Side-chain choices for a nanobody against CutA

The nanobody in these designs covers a mixed surface of the divalent-cation tolerance protein CutA from Alphaproteobacteria: helices that expose alanine and leucine, strands that carry aromatic side chains, and loops with proline, histidine and acidic residues.

CutA sequence: MSHSWTYTTWPDPDSAEAAAKQLIEEKLCACANVFRGMISVYRWQGKVETAQEAIMVLKTRTDLAPALCERIVALHPHDEPCVLSLPVDTAGSAAGFLDWIDRETRPSS

Starting nanobody sequence: QVQLVESGGGLVQPGGSLRLSCAASGFTIGSHNVTWVRQAPGKGPEWIAVIGRDGETLRTDSTKGRFTISRDNAKNTLYLQMTSLKPEDTALYYCAKYRGGNSAIEYRGPGTQVTVSS

Predicted complex (target, then binder):
């Protein structure tokens, strides 16, 4: 079973945390980490701007990554949110943690 | 051209209720993810709730479920139903639409003041 690390950015940590709780309740990811205090740098209308944002990293099964992405887009304050899926190296990762991801994303009976 | 206008704020006693409105013109509110934000004096902006174009909503835990976002697409209007108001809810409340994939606010209104005091 393959696993994915989903990188997302949010305008504030509160919106990220609210989304994380919903996504975990729906079993679309096993866990999420919210990092506050991120400085986002981007170009808008010809100018380079900065903003205080938050990062959220979610861990899930690769077969759920597309559904997780769609759900994040539906819940996100941004119209075109940053949602990037990266593969997890199975051989280089803790097997027990990968098994835990599988258990936490299994549908409830 | 694009305009967001909030209303429904005012002075209210603790425990009271208010319904805030955000009327949009120049863009279709139901085609975007739209957000309520508040800002108390001397503090940074605080996200309250978002409603997505598909009608899904999220809200901040900090208000403990007392505030509910909704919209009426026919009236092109966003709402925030506030109940069990507390003094710490005193702030300027405004609706906002973020641009693209960053935190720049493309459109916001001037806000409506909510003051909760005895």
């Amino acid at each position: 079973m393959s696993h994915s690390w989903t990188y997302t950015t949010w305008p504030d940590p509160d919106s990220a945390e609210a989304a994380a709780k919903q996504l975990i309740e729906e079993k679309l990811c096993a866990c999420a980490n919210v990092f506050r205090g991120m400085i986002s740098v981007y170009r808008w209308q010809g100018k380079v701007e900065t903003a205080q944002e938050a990062i959220m990293v979610l861990k899930t099964r690769t077969d759920l990554a597309p559904a997780l992405c769609e759900r994040i887009v539906a819940l996100h304050p941004h119209d075109e949110p940053c949602v990037l899926s990266l593969p997890v190296d199975t051989a280089g990762s803790a097997a027990g943690f990968l098994d835990w991801i599988d258990r936490e994303t299994r549908p409830s009976s | 051209q694009v305009q967001l206008v909030e209303s429904g704020g005012g002075l209210v006693q603790p425990g009271g209720s208010l319904r805030l409105s955000c009327a949009a013109s120049g863009f279709t509110i139901g085609s975007h993810n739209v957000t309520w934000v508040r800002q108390a004096p001397g503090k940074g902006p605080e996200w309250i709730a978002v409603i997505g174009r598909d009608g899904e909503t999220l809200r901040t835990d900090s208000t403990k479920g007392r505030f509910t976002i909704s919209r009426d697409n026919a009236k092109n209007t966003l709402y925030l139903q506030m109940t069990s108001l507390k003094p710490e809810d005193t702030a300027l409340y405004y609706c906002a639409k973020y641009r693209g994939g960053n935190s720049a606010i493309e459109y916001r209104g001037p806000g409506t003041q909510v003051t909760v005091s005895s």

Every structure here is predicted, and every verdict on binding is computed from those models rather than measured. Residues are numbered sequentially along each chain, not by an antibody scheme. All replacements are in the nanobody, and each variant is made from the best design so far and compared with it.

Q: Could changing serine 103 to asparagine weaken the interaction with CutA?

A: Unlikely; predicted binding stays similar. In CDR3, Ser103 hydrogen-bonds to the target's Glu53 through both side chain and backbone. Asparagine gives up the side-chain bond but reaches CutA's His78 and the backbone of Pro11 and Gln52. The trade appears even, and the starting design stays.

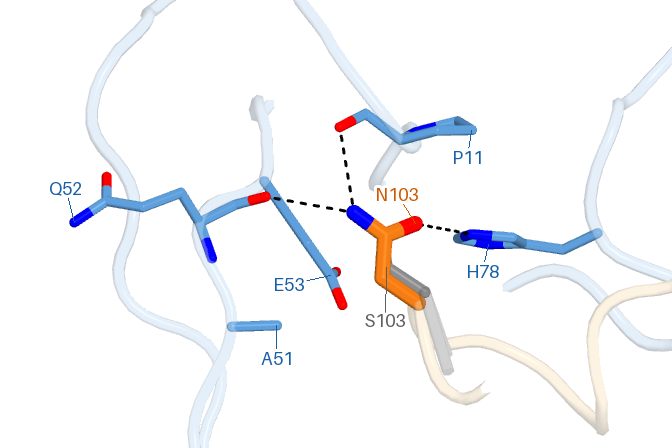
Serine 103 to asparagine near CutA's Pro11, Gln52, Glu53 and His78, with the old side chain gray, the new one orange and target residues blue. Each close-up shows one of several predicted models, with close polar atoms joined by dashes; the discussion ignores those that don't recur across predictions.

Q: If serine 103 were changed to glycine, would binding suffer?

A: No, it is predicted to improve. Gly103 makes backbone hydrogen bonds with the target's Glu53 and His78, while the neighboring nanobody residue Asn102 loses its bond to that histidine. Having no side chain may let the loop settle more comfortably. Gly103 is carried forward.

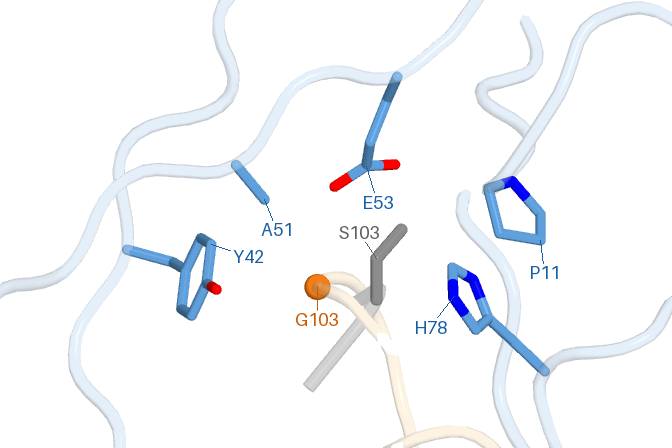
Serine 103 to glycine, beside CutA's Pro11, Glu53 and His78.

Q: How does asparagine 33 to aspartate rate as a modification?

A: Very harmful to predicted binding. Asn33, in CDR1, hydrogen-bonds to the backbone of the target's His76 and His78. The variant cannot be placed reliably on CutA, so its contacts are unknown. Plausibly, aspartate fails to replace the amide as a hydrogen-bond donor and is repelled by the target's Asp79. Asn33 stays.

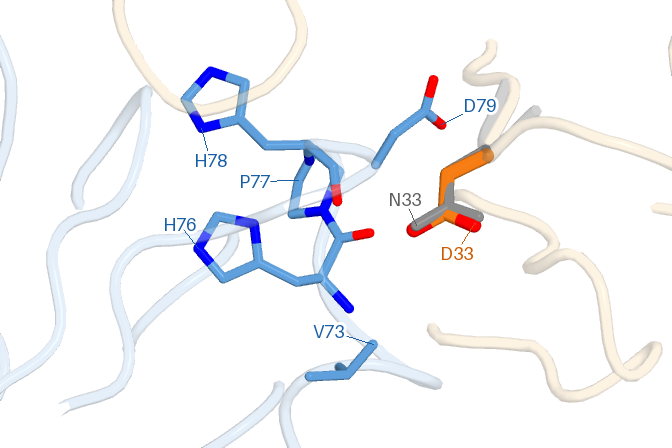
Asparagine 33 to aspartate, with CutA's His76, Pro77, His78 and Asp79.

Q: Could changing leucine 58 to phenylalanine weaken the interaction?

A: Yes, the modelled interaction is far weaker. Leu58, in CDR2, rests against Ala18, Ala19 and Leu75 on the target's helices. Phenylalanine keeps these partners and adds Gln22, so the contacts alone do not explain the drop. The rigid ring may fit the site less well. Leucine is retained.

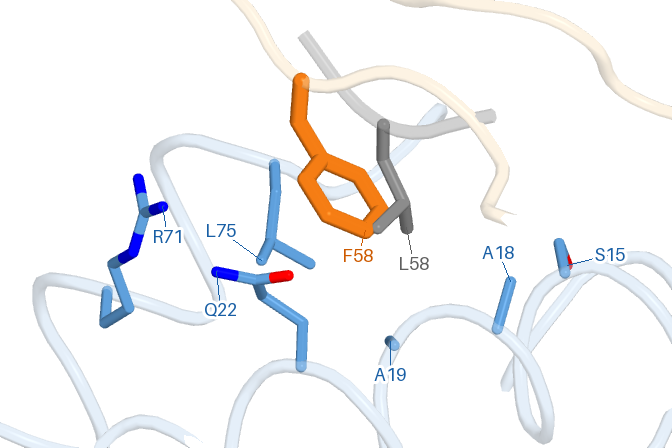
Leucine 58 to phenylalanine, among CutA's Ala18, Ala19, Gln22 and Leu75.

Q: If tyrosine 98 were changed to isoleucine, would binding suffer?

A: Yes, predicted binding suffers badly. This CDR3 ring lies against the target's Pro11, Pro77 and His78, and isoleucine keeps only the histidine. It gains a backbone bond to CutA's Asp79, but the nanobody's Gly100 loses its own bonds to that loop. Aromatic rings stack well on prolines, which probably favors Tyr98, and it stays.

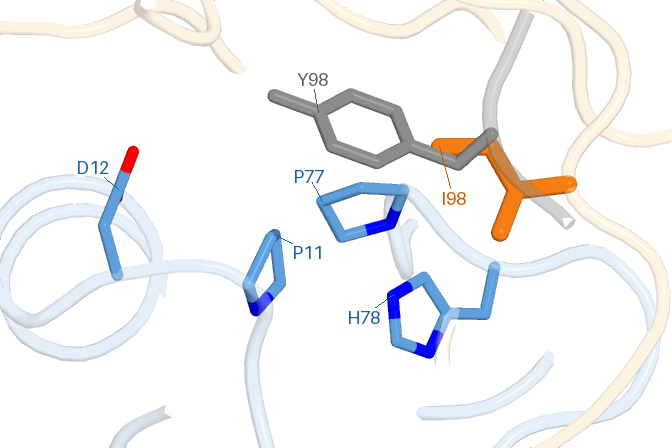
Tyrosine 98 to isoleucine, beside CutA's Pro11, Pro77 and His78.

Q: How do glutamate 56 to alanine and asparagine 102 to glycine rate together?

A: Beneficial, by prediction. In CDR2, Ala56 still touches the target's Ala74 but gives up a salt bridge to Arg71. In CDR3, Gly102 loses the packing against CutA's Tyr42 and only grazes His78. Lost contacts do not explain a gain, and neither replacement can be credited alone. Both are carried forward.

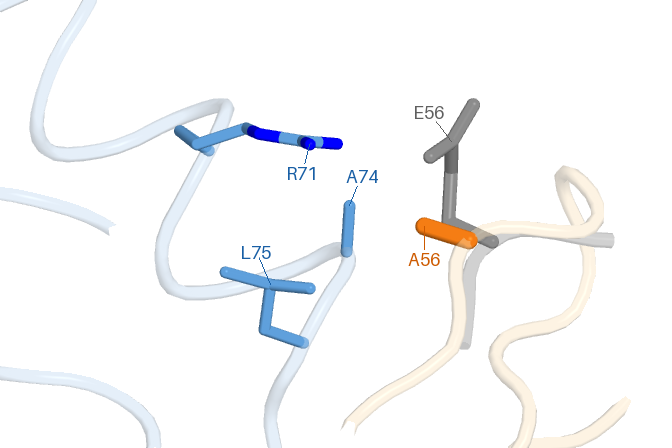
Glutamate 56 to alanine, near CutA's Arg71, Ala74 and Leu75.

Q: Could changing serine 31 to aspartate weaken the interaction?

A: Unlikely; it is expected to stay similar. Neither residue makes lasting contact with CutA from this CDR1 position, which probably explains why the added charge matters little. Ser31 remains.

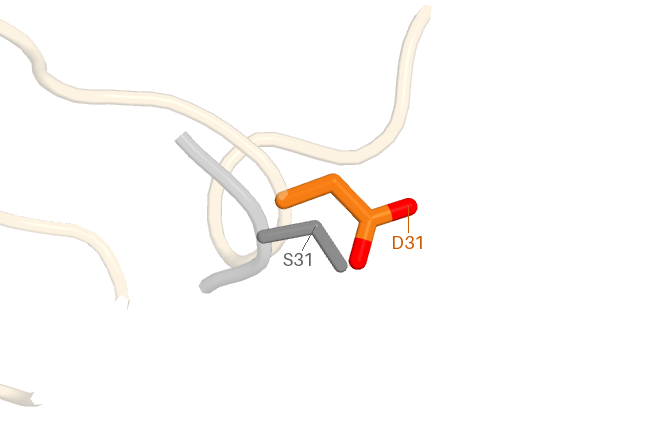
Serine 31 to aspartate, with no target residue close enough to be drawn.

Q: If glycine 103 were changed to serine and alanine 104 to proline, would binding suffer?

A: Yes, computed binding falls sharply. Ser103 regains its side-chain bond to the target's Glu53 but loses glycine's backbone bond to His78. Pro104 presses on CutA's Tyr42 and Trp44, where alanine only skimmed the surface. The earlier comparison at 103 suggests serine bears some of the cost, and proline may constrain CDR3 further. Neither is kept.

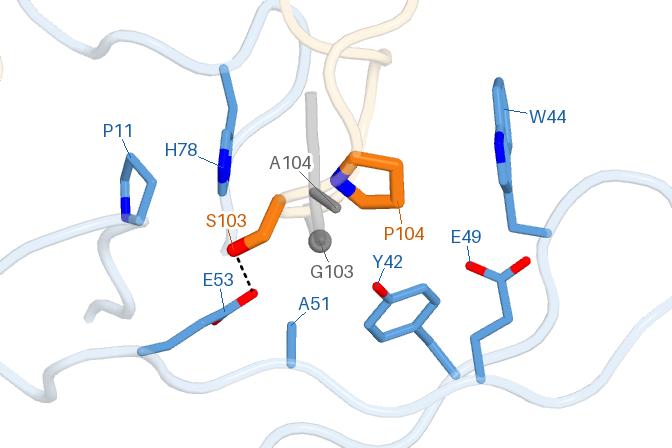
Glycine 103 to serine and alanine 104 to proline, with CutA's Tyr42, Trp44, Glu53 and His78.

Q: How does glycine 101 to tyrosine rate?

A: Most likely beneficial, as predicted binding improves. Gly101, in CDR3, hardly reaches the target's Glu80, whereas tyrosine lies against it. The ring presumably covers surface that glycine leaves open. Tyr101 joins the best design so far.

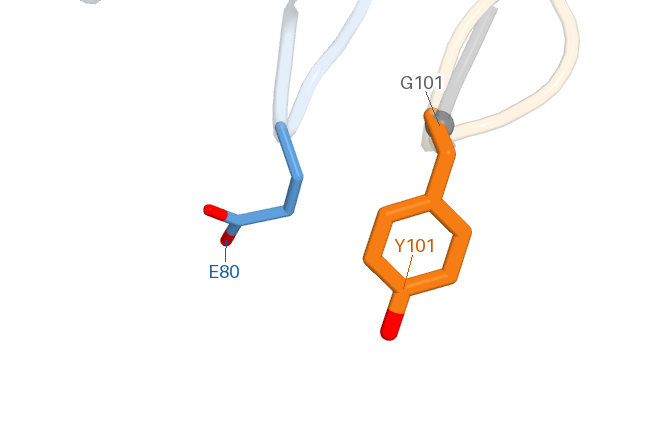
Glycine 101 to tyrosine, next to CutA's Glu80.

Q: Could changing leucine 58 to proline weaken the interaction?

A: Yes, it is predicted to weaken it greatly. Proline holds on to the target's Leu75 but loses Ala18 and Ala19, and the nanobody's Arg53 loses its salt bridge to CutA's Asp79. Together with the phenylalanine result, this suggests the site needs leucine's particular shape. Leu58 stays.

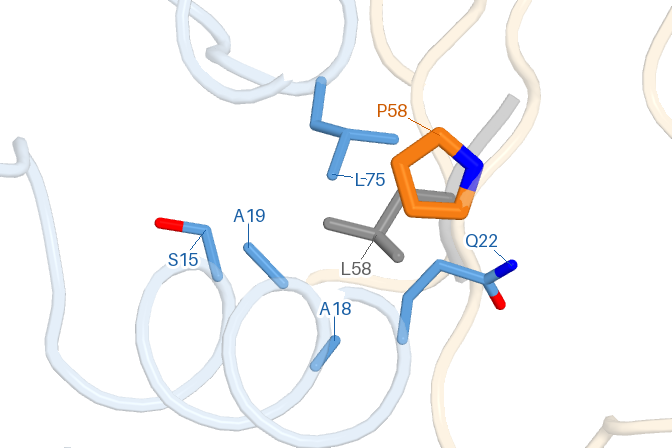
Leucine 58 to proline, with CutA's Ala18, Ala19 and Leu75.

Q: If valine 50 were changed to arginine and arginine 99 to leucine, would binding suffer?

A: Yes, severely, according to the prediction. In CDR2, Val50 only brushes CutA, while Arg50 bonds to the target's Ser15 and leans on Pro77. In CDR3, Leu99 touches CutA's Tyr42 and Trp44 but lacks arginine's hydrogen bond to Tyr42 and salt bridge to Glu49. Crowding at 50, lost polar contacts at 99, or both could be responsible. The pair is dropped.

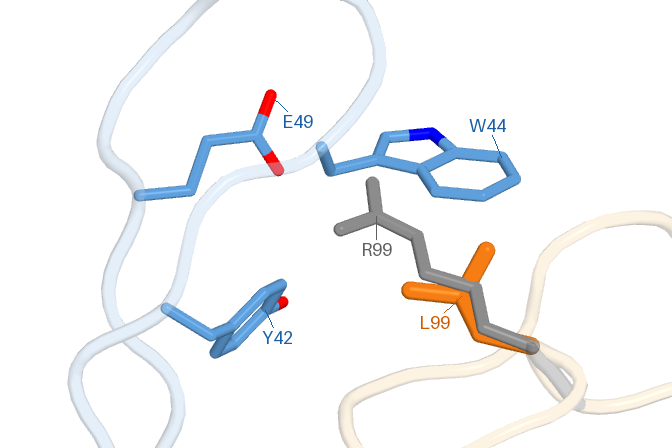
Arginine 99 to leucine, beside CutA's Tyr42, Trp44 and Glu49.

Q: How do alanine 56 to tryptophan and threonine 57 to phenylalanine rate together?

A: Very harmful in the model. Trp56 swaps contact with the target's Ala74 for Arg71 and Leu75. Thr57 just reaches CutA's Leu75, but Phe57 finds no stable partner. The added bulk may disturb how CDR2 sits, though the two effects cannot be separated. Neither is kept.

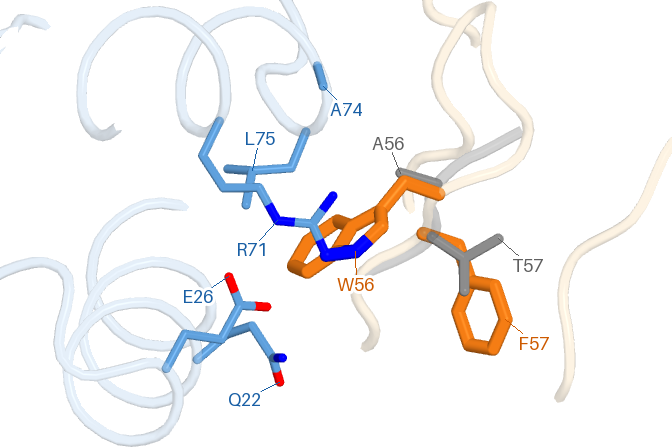
Alanine 56 to tryptophan and threonine 57 to phenylalanine, near CutA's Arg71, Ala74 and Leu75.

Q: Could changing tyrosine 101 to histidine weaken the interaction?

A: Unlikely; computed binding is about the same. Histidine also rests on the target's Glu80 and adds a hydrogen bond to it. Covering that residue with a ring seems to matter more than the extra bond. Tyr101 remains.

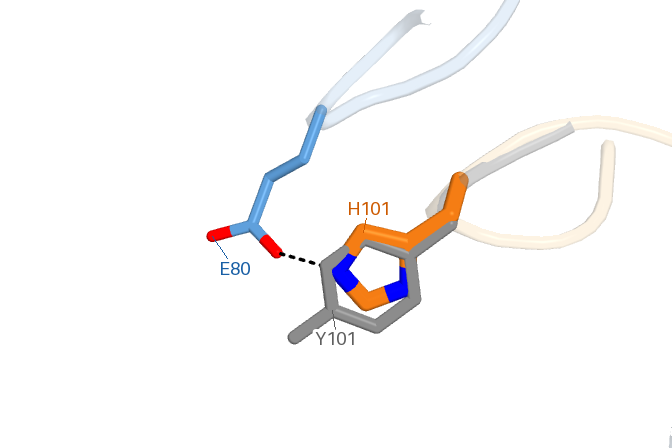
Tyrosine 101 to histidine, next to CutA's Glu80.

Q: If glycine 103 were changed to threonine, would binding suffer?

A: Yes, a large loss is predicted. Threonine contacts the target's Tyr42, Ala51 and Glu53 but forfeits the backbone bonds to Glu53 and His78. The nanobody's Arg99 also loses its bond to CutA's Tyr42. A side chain branched so near the backbone probably pushes the loop out of position. Gly103 stays.

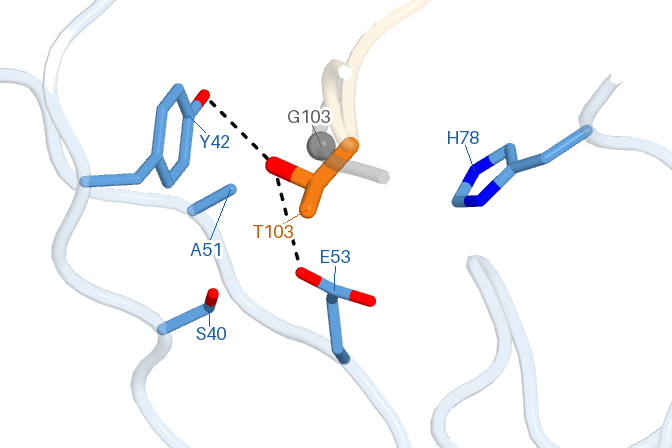
Glycine 103 to threonine, among CutA's Tyr42, Ala51, Glu53 and His78.

Q: How does glycine 100 to asparagine rate?

A: Neutral, by prediction. This CDR3 residue bonds backbone to backbone with the target's Asp79 and Glu80. Asparagine preserves that pairing and adds packing on Asp79 to no evident benefit, so the main chain seems to do the work. Gly100 is retained.

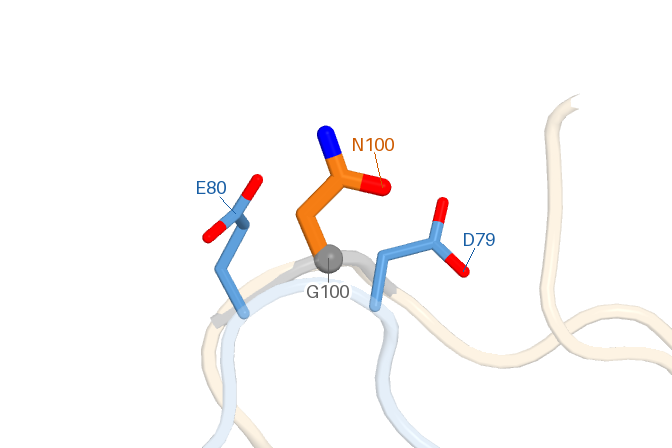
Glycine 100 to asparagine, alongside CutA's Asp79 and Glu80.

Q: Could changing glycine 52 to tyrosine and arginine 99 to phenylalanine weaken the interaction?

A: Yes, predicted binding is far weaker, and no dependable bound arrangement emerges. Gly52, in CDR2, lightly touches the target's Ala74 and may have no room for a ring. Phenylalanine at 99 cannot reproduce arginine's polar bonds to CutA's Tyr42 and Glu49. Either explanation is conjecture, and both replacements are dropped.

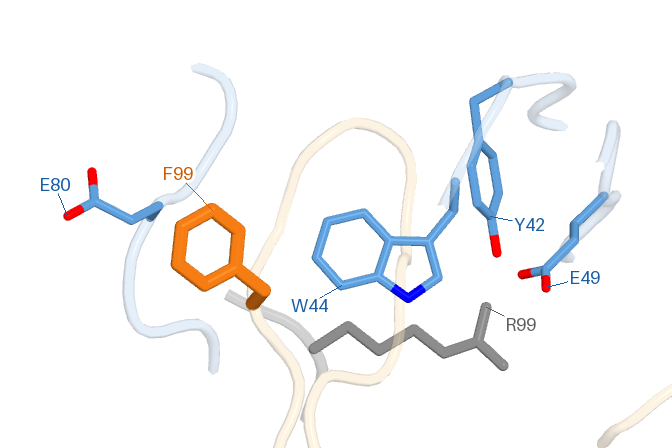
Arginine 99 to phenylalanine, with CutA's Tyr42, Trp44, Glu49 and Glu80.

Q: If tyrosine 98 were changed to alanine and glutamate 106 to lysine, would binding suffer?

A: Yes, modelled binding suffers greatly. Ala98 keeps the target's His78 but loses Pro11 and Pro77, while CDR3 position 106 rests on CutA's Trp44 with either residue. The isoleucine variant makes the missing ring the likelier cause, although the charge reversal may contribute. Neither is carried forward.

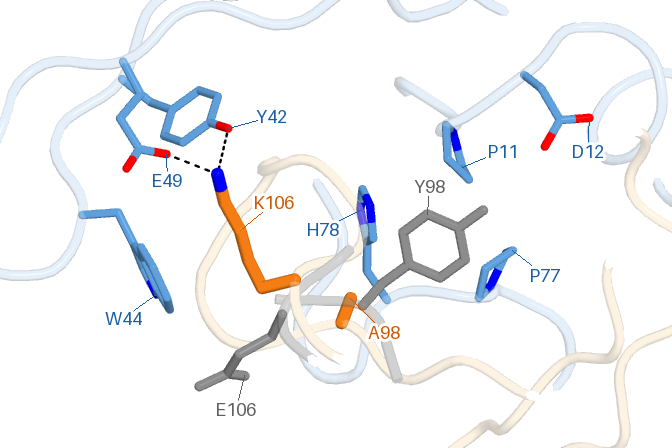
Tyrosine 98 to alanine and glutamate 106 to lysine, with CutA's Pro11, Trp44, Pro77 and His78.

The best design overall combines glutamate 56 to alanine, glycine 101 to tyrosine, asparagine 102 to glycine and serine 103 to glycine. It is predicted to bind far better than the start, and its interface is modelled with confidence.

Final nanobody sequence: QVQLVESGGGLVQPGGSLRLSCAASGFTIGSHNVTWVRQAPGKGPEWIAVIGRDGATLRTDSTKGRFTISRDNAKNTLYLQMTSLKPEDTALYYCAKYRGYGGAIEYRGPGTQVTVSS

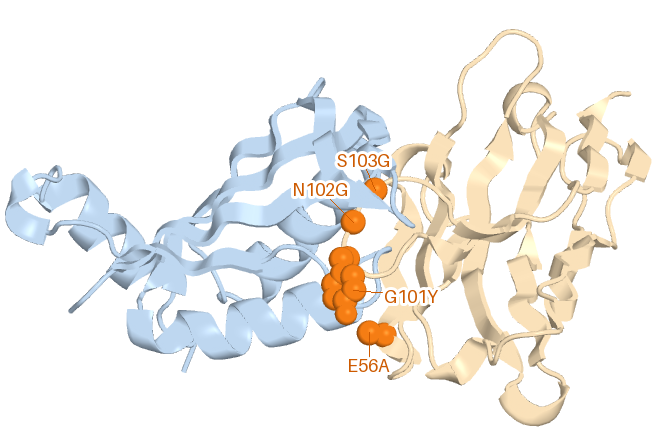
The whole final complex, with CutA pale blue, the nanobody pale orange and the side chains that differ from the start as orange spheres.

The predictions favor a binder that meets CutA's loop from His76 to Glu80 with hydrogen bonds, positive charge and rings. The nanobody's Asn33 offers a neutral amide to that backbone, and Tyr98 covers the target's Pro11, Pro77 and His78. Its His32, Arg53 and Lys97 all engage CutA's Asp79, though no variant tests them. At binder position 101, either tyrosine or histidine serves against the target's Glu80. Binder positions 100 and 103 bond through their backbones: 100 tolerates asparagine, while 103 does best as glycine.

On the target's helices, the models favor leucine at binder position 58, with the untested framework Trp47 packing nearby. On the strands, the nanobody's Arg99 combines packing, a hydrogen bond and a salt bridge, although it is only ever replaced alongside another residue. The small residues Ala56 and Gly102 are favored as a pair.

The predictions argue against aspartate at 33, phenylalanine or proline at 58, loss of the ring at 98, and threonine at 103. Paired replacements also cast doubt on added bulk at 50, 52, 56 and 57, and on proline at 104. On this surface, extra contacts alone do not ensure better predicted binding, and side chains that fit without disturbing the backbone hydrogen bonds appear the safer choice.